# Shaping an antibody against undecaprenyl-diphosphate phosphatase

The target is an undecaprenyl-diphosphate phosphatase from Alteromonadales, or possibly one domain of it.

Target sequence: MLLVKITQLDHAIFKGLFKPNAPKWWQHLFVNLSRTGDGVVYLIFASWLLYQNDNNSLLMLNVLLLGFAIERPLYYLFKNLFKRTRPCNWQGGFSYIKPSDQFSLPSGHSAAAWLFATVLGFFYPQLWPLLMLWASSVAVSRVMLGVHYPVDIILGSIMGYGCAHLSLQITGAL

Starting antibody Fv: VH: DVQLQESGPSLVKPSQTLSLTCSVTGDSVAAGFWSWIRKFPGNRLEYMGYVLLLGQAVYNPSLKSRISITRDTSKNQYYLDLNSVTTEDTATYYCANVHFDYWGQGTLVTVSA VL: DIVLTQSPATLSVTPGNSVSLSCRASQSVDTRLHWYQQKSHESPRLLIKAASTLMSGIPSRFSGSGSGTDFTLSINSVETEDFGMYFCQQKFPYKITFGGGTKLEIK

This is the structural model for those sequences.
Amino acid sequence: MLLVKITQLDHAIFKGLFKPNAPKWWQHLFVNLSRTGDGVVYLIFASWLLYQNDNNSLLMLNVLLLGFAIERPLYYLFKNLFKRTRPCNWQGGFSYIKPSDQFSLPSGHSAAAWLFATVLGFFYPQLWPLLMLWASSVAVSRVMLGVHYPVDIILGSIMGYGCAHLSLQITGAL
Amino acid sequence: DVQLQESGPSLVKPSQTLSLTCSVTGDSVAAGFWSWIRKFPGNRLEYMGYVLLLGQAVYNPSLKSRISITRDTSKNQYYLDLNSVTTEDTATYYCANVHFDYWGQGTLVTVSA
Amino acid sequence: DIVLTQSPATLSVTPGNSVSLSCRASQSVDTRLHWYQQKSHESPRLLIKAASTLMSGIPSRFSGSGSGTDFTLSINSVETEDFGMYFCQQKFPYKITFGGGTKLEIK
């Protein structure tokens, strides 16, 4: 079964990356990085764009809203299609945070962060290196916290990027 | 198939508001992004603006102080209002989708005393 | 604003000959440049999207090339139905501008 081969490889890579006895500073670092990719951050930013109420802010808001409107149904669909067990839910598994739902694939934080970074990078190209670093850090934090496998992060990132690109095309911004 | 049709007055006096309607058939105004373009007598095309997902609009900055693009999803129409027109606003006005693969036939609006 | 400069303003050609129309952008638009044809008393029609992608239903004698700032629309063996105005258009990043147009007319 293809998913069994992916799980075996991915589990091996996860074991090499995840630290079950990480010091507190390691835990604080990745918890805080992960929190920067939480939904409330995106809601605050969306509210700020509404307040600015100029052409660029309104267009960016619409690109983000449509992007998440495409990404959230795809996220839910793929979670329930693949039903991949999280690393922390295997026998003897552990995580530093409580996962938001039952299934691992794809990573919602990774998808949201890459969607957000791609859209903002289009409107502010000078910020693209920083946004890419931030989105990658949010994605990696999910593996370091024990809730996702590396493939979850990679596929989530690809999905987020793709949804952002599609939203840019549909809205006419691209 | 998607069809767009412009309607409105063919003559407008200076300082008045030019108001045009675009009727859309074959697609929902609520589900798309819809624009206005005009062509001046010298064959120069100017993008005017387009309506966004929730009814907001993005405008050409050169027109921002005078332009309003709105929609009515119950009538499946969207509208152009251009305030304080001058003879320099004489042009053929087109409605189109945001990707410009569907265009209306155009309506000539003359601004003259 | 990104300015699109089309040249020549008018191009006279005998049917059967080949022509090239130029569009130059004031700054790079990557490959996000589109070509439109407008015949007399008709609405514009999209010919080429993304610099080189021929739209469905457009004759293969039309082709586009270029990237960055310099773009070309080529018509091999011009037919009498091809005469009219040709416009380039860009939306990069999200601002939409049109070129001044090239009139293709019978020689």

The site is mostly helical, taking in the stretch from Leu50 to Leu66, the aromatic pair Phe122 and Phe123, and the chain's end from Ile170 to Leu174. Target residues have no prefix, while H: and L: mark the antibody's heavy and light chains, each numbered sequentially.

All structures and binding outcomes here are computed predictions, not measurements. Each variant is built from and compared with the template, the best design so far.

## H:Phe33Val + H:His99Tyr

What does a smaller side chain in CDR-H1 do alongside a larger ring in CDR-H3? The variant ranks far worse. In the template, H:Phe33 rests against Ile170 and Thr171, and H:His99 hydrogen-bonds to the Gln169 backbone. Both contacts may be at risk, but the variant cannot be placed reliably on the target.

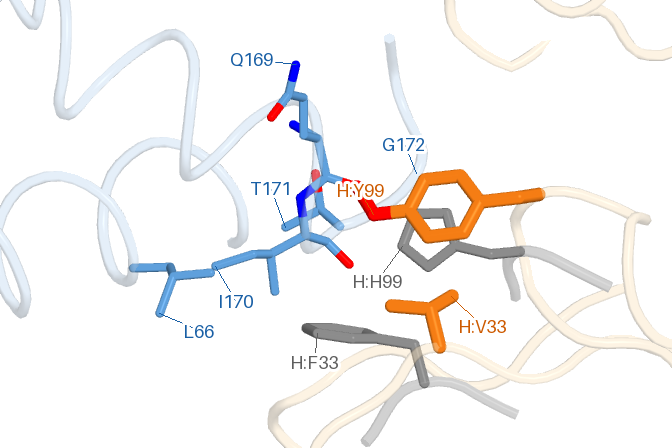
H:Phe33Val and H:His99Tyr near Gln169, Ile170 and Thr171, with old side chains gray, new ones orange and target residues blue. The close-ups each come from a single predicted structure, whose polar contacts are dashed; only those that persist from model to model count as bonds in the text.

## H:Phe33Gln + H:Leu54Phe

What if CDR-H1 gives up a ring and CDR-H2 gains one? This variant ranks better and becomes the template. H:Gln33 loses the ring's contact with Ile170, but stays against Thr171 and hydrogen-bonds to its backbone. Where H:Leu54 only grazes Asn62 and Leu65, H:Phe54 lies across both and Leu66, with a backbone hydrogen bond to Asn62.

Elsewhere, H:Gln56 gains a bond to Asn62 and L:Phe92 meets Phe122, though L:Tyr94 loses its bond to Asn56. An amide plausibly suits exposed backbone, and a ring the leucine patch, but their contributions cannot be separated.

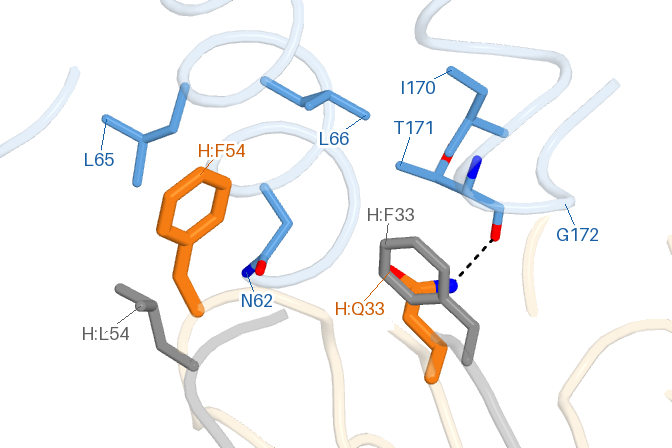
H:Phe33Gln and H:Leu54Phe with Asn62, Leu65, Leu66 and Thr171.

## H:Tyr50Ala + H:Ala57Gly

Does trimming CDR-H2 matter? The prediction comes out about level, so the template stays. H:Tyr50 now only brushes Leu59, and alanine makes no lasting contact. H:Ala57 skims Asn55 and Leu58, and glycine still skims Leu58. Neither original side chain appears to contribute much.

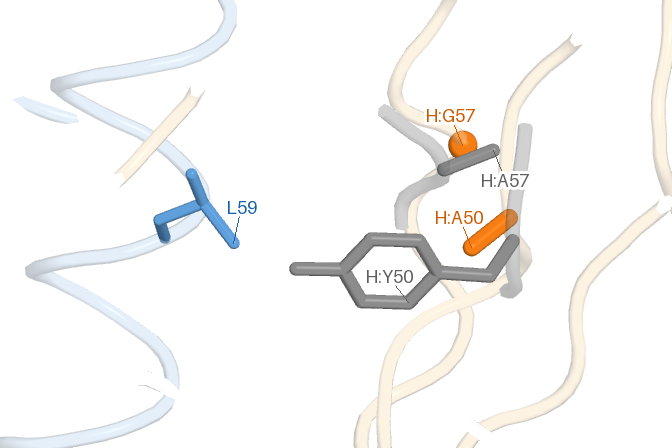
H:Tyr50Ala and H:Ala57Gly with Leu59.

## H:Phe54Trp + L:Arg32Asn

How does a bigger ring fare, paired with an amide in CDR-L1? It gives a much poorer predicted binder. H:Trp54 still meets Asn62 and Leu65, but loses Leu66 and the backbone bond to Asn62. At L:32, either residue only grazes Leu174. The bulky indole is the likelier culprit, although losing arginine's charge could also matter.

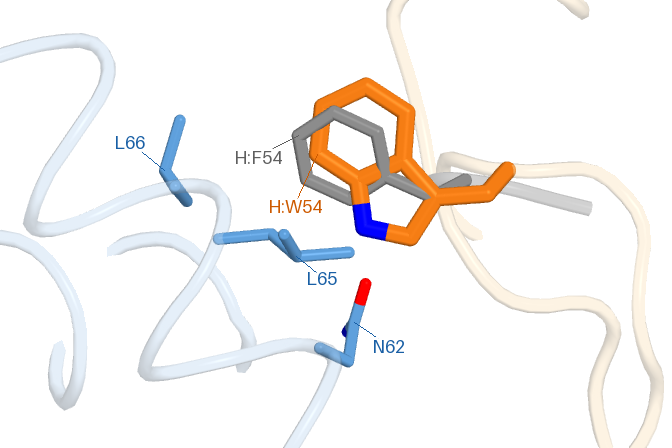
H:Phe54Trp beside Asn62, Leu65 and Leu66.

## H:Phe54Leu + H:Gly55Phe

Can the phenylalanine move one position along? The variant falls far behind in the prediction. H:Phe55 reaches Leu50 and Leu61, whereas glycine just brushes Asn62. However, H:Leu54 retains only its backbone bond to Asn62 and its contact with Leu65, and both H:Leu53 and H:Gln56 lose their bonds to Asn62. The new hydrophobic contact apparently cannot make up for this.

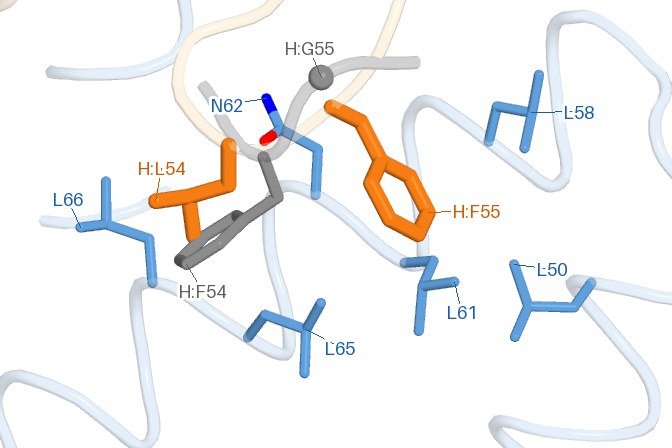
H:Phe54Leu and H:Gly55Phe with Leu50, Leu61, Asn62 and Leu65.

## H:Leu52Lys + L:Phe92Tyr

What about adding a charge to CDR-H2 and a hydroxyl to CDR-L3? The pair ranks far worse, with no dependable model of the complex. The template's H:Leu52 nestles against Leu58, Leu59 and Asn62, while L:Phe92 leans on Phe122. Burying polar groups in these largely oily spots is probably costly.

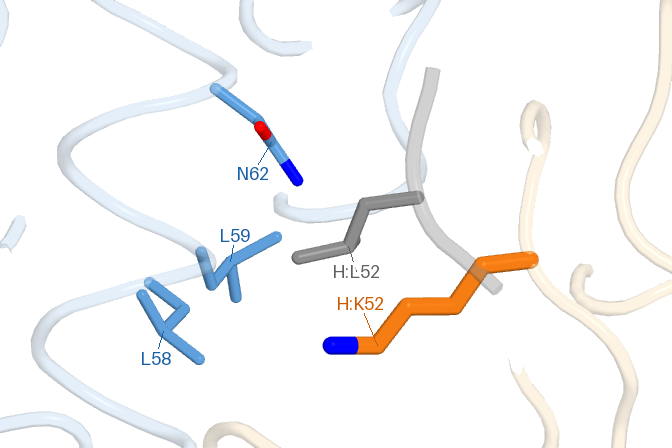
H:Leu52Lys with Leu58, Leu59 and Asn62.

## H:Gly55Thr + L:Pro93Phe

What follows from replacing a loop glycine and a loop proline? The result is a poorer predicted binder. Unlike glycine, H:Thr55 contacts Leu58 and Leu61 and hydrogen-bonds to Asn62, but H:Gln56 loses its own bond there. L:Phe93 keeps proline's contacts with Leu59, Phe122 and Phe123 while dropping Ala173, and L:Phe92 leaves Phe122. Both newcomers may be displacing their neighbors.

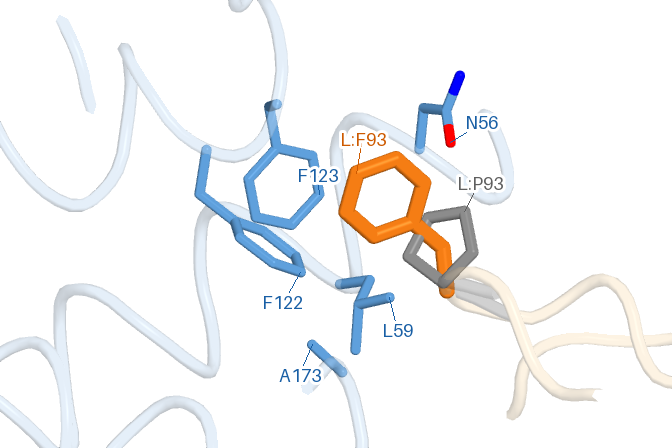
L:Pro93Phe near Leu59, Phe122, Phe123 and Ala173.

## H:Leu52Ile + L:Tyr94Trp

How do two conservative mutations perform? Together they rank far worse. H:Ile52 holds Leu59 and Asn62 but misses Leu58. L:Trp94 gains a hydrogen bond to Asn56 and gives up tyrosine's contact with Asn55. H:Phe54 also loses Leu66 and its bond to Asn62, suggesting that a change of shape can unseat the loop even when the chemistry is similar.

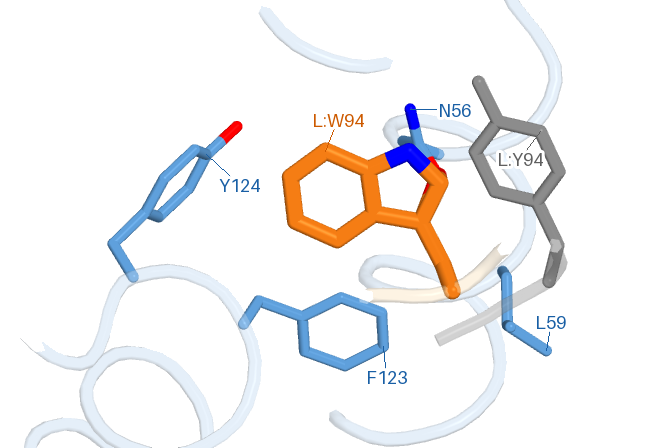
L:Tyr94Trp with Asn56, Leu59 and Phe123, the old binder overlaid on the new pose.

## H:Leu53Asn + L:Phe92Val

What comes of an amide facing Asn62 and a smaller residue facing Phe122? The variant comes out far behind in the prediction. H:Asn53 keeps the backbone bond to Asn62 and adds a side-chain bond, but loses leucine's contact with Leu66. H:Phe54 and H:Gln56 both lose their bonds to Asn62, perhaps through competition for the same amide. L:Val92, meanwhile, no longer reaches Phe122.

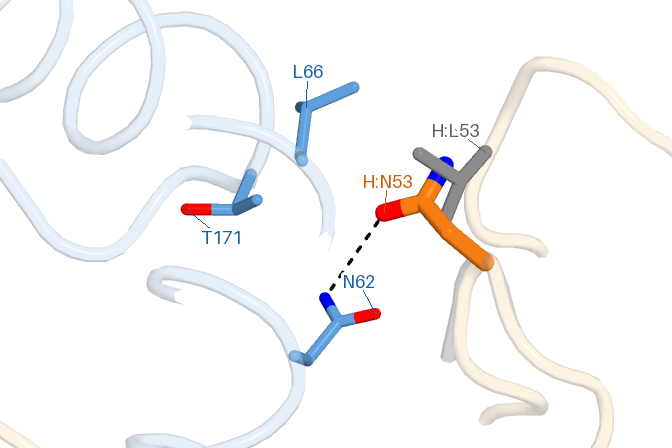
H:Leu53Asn with Asn62, Leu66 and Thr171.

## L:Met55Glu + L:Pro93Leu

Does an acid in CDR-L2 plus a leucine in CDR-L3 shift the balance? The ranking is essentially unchanged, and neither mutation is kept. Position L:55 has no stable contact with either residue. L:Leu93 covers Leu59, Phe122 and Phe123 as proline does, and trades packing against Ala173 for a backbone-to-backbone hydrogen bond, seemingly an even exchange.

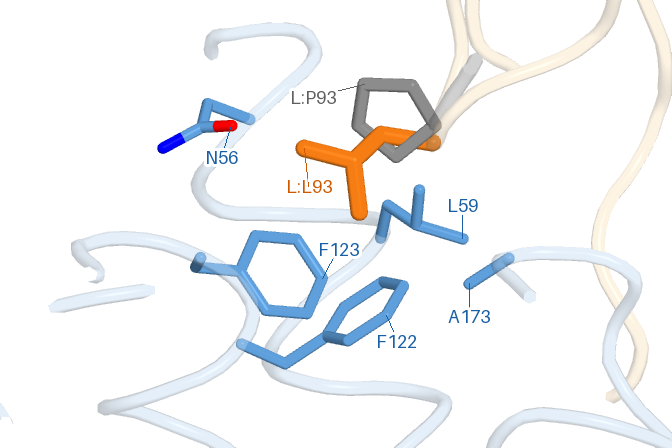
L:Pro93Leu beside Leu59, Phe122, Phe123 and Ala173.

## H:Tyr59Arg + L:Pro93Gln

And glutamine at that position, with arginine in CDR-H2? This variant comes out ahead in the prediction and is the new template. H:Arg59 keeps tyrosine's bond to Asn55, which uses the antibody's backbone. L:Gln93 stays against Phe122 and Phe123, leaves Leu59, and bonds backbone to backbone with Ala173. Elsewhere, H:Leu53 loses Leu66.

L:Leu93 makes the same Ala173 bond in a variant that gains nothing, so the contacts do not explain the improvement. Either mutation could be responsible.

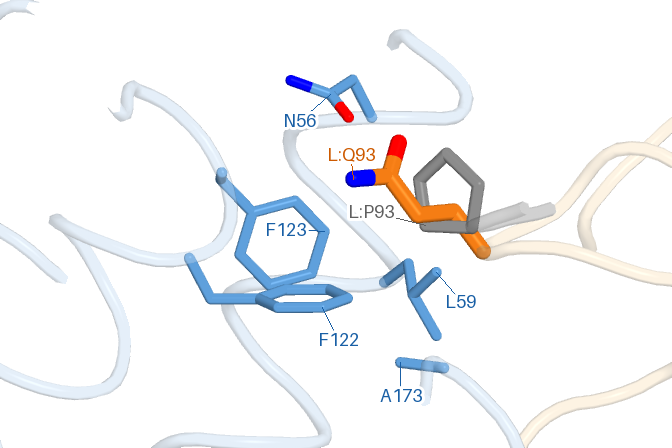
L:Pro93Gln with Leu59, Phe122, Phe123 and Ala173.

## H:Leu52Phe + L:Tyr94Asn

What happens when CDR-H2 gains a ring and CDR-L3 loses one? The variant is a far poorer predicted binder, and its placement is uncertain. Phenylalanine may crowd the space H:Leu52 fills by Leu58, Leu59 and Asn62, while asparagine may be too short to replace L:Tyr94 against Asn55 and Asn56.

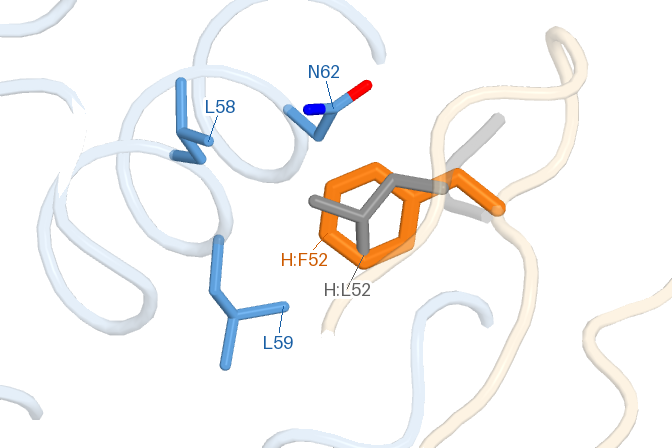
H:Leu52Phe near Leu58, Leu59 and Asn62.

## H:Gln33Trp + H:Phe54Gln

Can the amide and aromatic positions trade roles? The swap ranks far worse. H:Trp33 covers Ile170 and Thr171 and bonds to Asn62, but lacks glutamine's bond to the Thr171 backbone. H:Gln54 bonds to Asn62 while abandoning Leu65 and Leu66, and H:Gln56 loses its Asn62 bond. New polar contacts seem a poor substitute for covering the leucines.

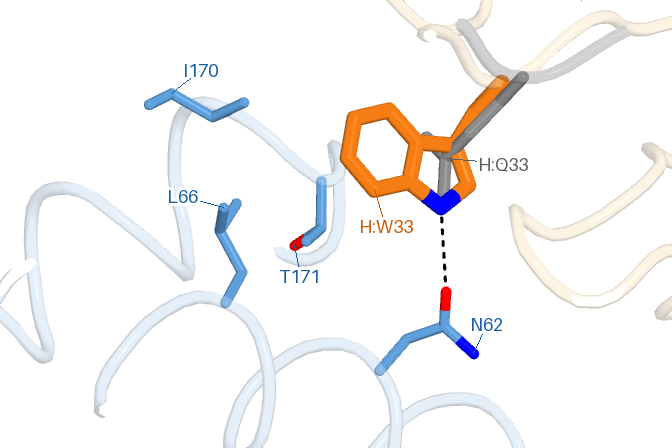
H:Gln33Trp with Asn62, Ile170 and Thr171.

## H:Leu53Ser + H:Phe54Met

How do serine and methionine serve in CDR-H2? They leave the variant far behind in the prediction, without a trustworthy bound structure. In the template, both positions bond to Asn62 through their backbones, and the ring covers Leu65 and Leu66. Smaller or more flexible side chains might hold that arrangement less well.

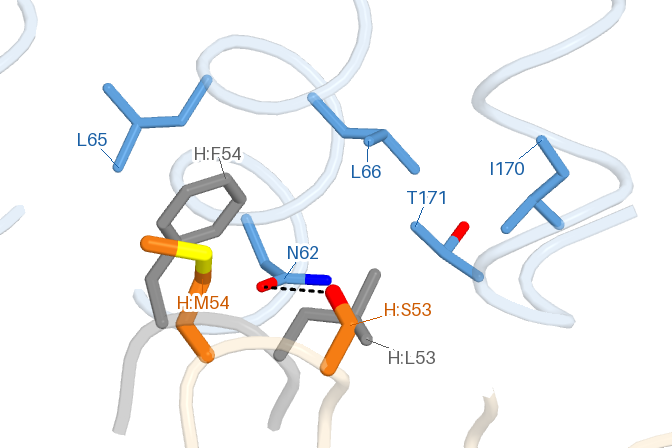
H:Leu53Ser and H:Phe54Met with Asn62, Leu65 and Leu66.

## H:Leu52Phe + H:Val58Tyr

Is there room for two more rings in CDR-H2? This variant ranks far worse, and no clear binding geometry emerges. H:Leu52 normally sits against Leu58, Leu59 and Asn62, and H:Val58 against Asn55. Crowding would fit both variants carrying H:Leu52Phe, though that mutation is never tested alone.

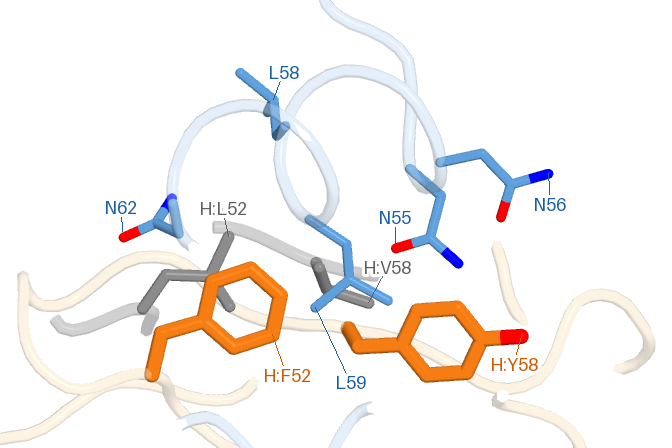
H:Leu52Phe and H:Val58Tyr with Asn55, Leu58, Leu59 and Asn62.

## H:Phe33Gln + H:Leu54Phe + H:Tyr59Arg + L:Pro93Gln

The best design carries these four mutations. It ranks far better than the start, and its interface is modeled with confidence.

Final sequence: VH: DVQLQESGPSLVKPSQTLSLTCSVTGDSVAAGQWSWIRKFPGNRLEYMGYVLLFGQAVRNPSLKSRISITRDTSKNQYYLDLNSVTTEDTATYYCANVHFDYWGQGTLVTVSA VL: DIVLTQSPATLSVTPGNSVSLSCRASQSVDTRLHWYQQKSHESPRLLIKAASTLMSGIPSRFSGSGSGTDFTLSINSVETEDFGMYFCQQKFQYKITFGGGTKLEIK

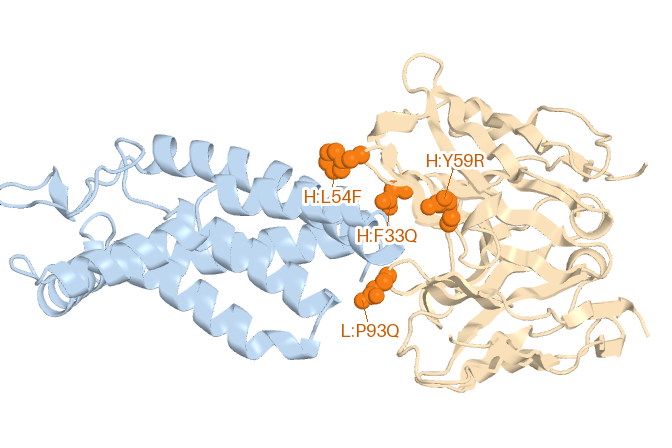
The final complex, with the target pale blue, the antibody pale orange and the mutated side chains as orange spheres.

## What this target wants from a binder

The predictions favor a CDR-H2 that hydrogen-bonds to Asn62 while covering the leucines around it. The bonds come from H:Gln56 and the backbones of H:Leu53 and H:Phe54. The cover comes from leucine at H:52, against Leu58 and Leu59, and phenylalanine at H:54, against Leu65 and Leu66. Every variant replacing either of those residues ranks far worse, though always with a second mutation present.

At the target's C-terminus, the favored design bonds to backbone: H:Gln33 to Thr171, L:Lys91 to Gly172 and L:Gln93 to Ala173. Aromatic rings at L:92 and L:94 meet Phe122 and the Asn55–Asn56 pair respectively, while compact H:Val58 and the H:Arg59 backbone hold Asn55. Positions H:50, H:57, H:59, L:55 and L:93 appear to allow some variety.

The predictions argue against charge or altered shape at H:52, against a larger, smaller or polar replacement for H:Phe54, and for keeping glycine at H:55. Above all, they disfavor new contacts that come at the expense of the existing bonds to Asn62.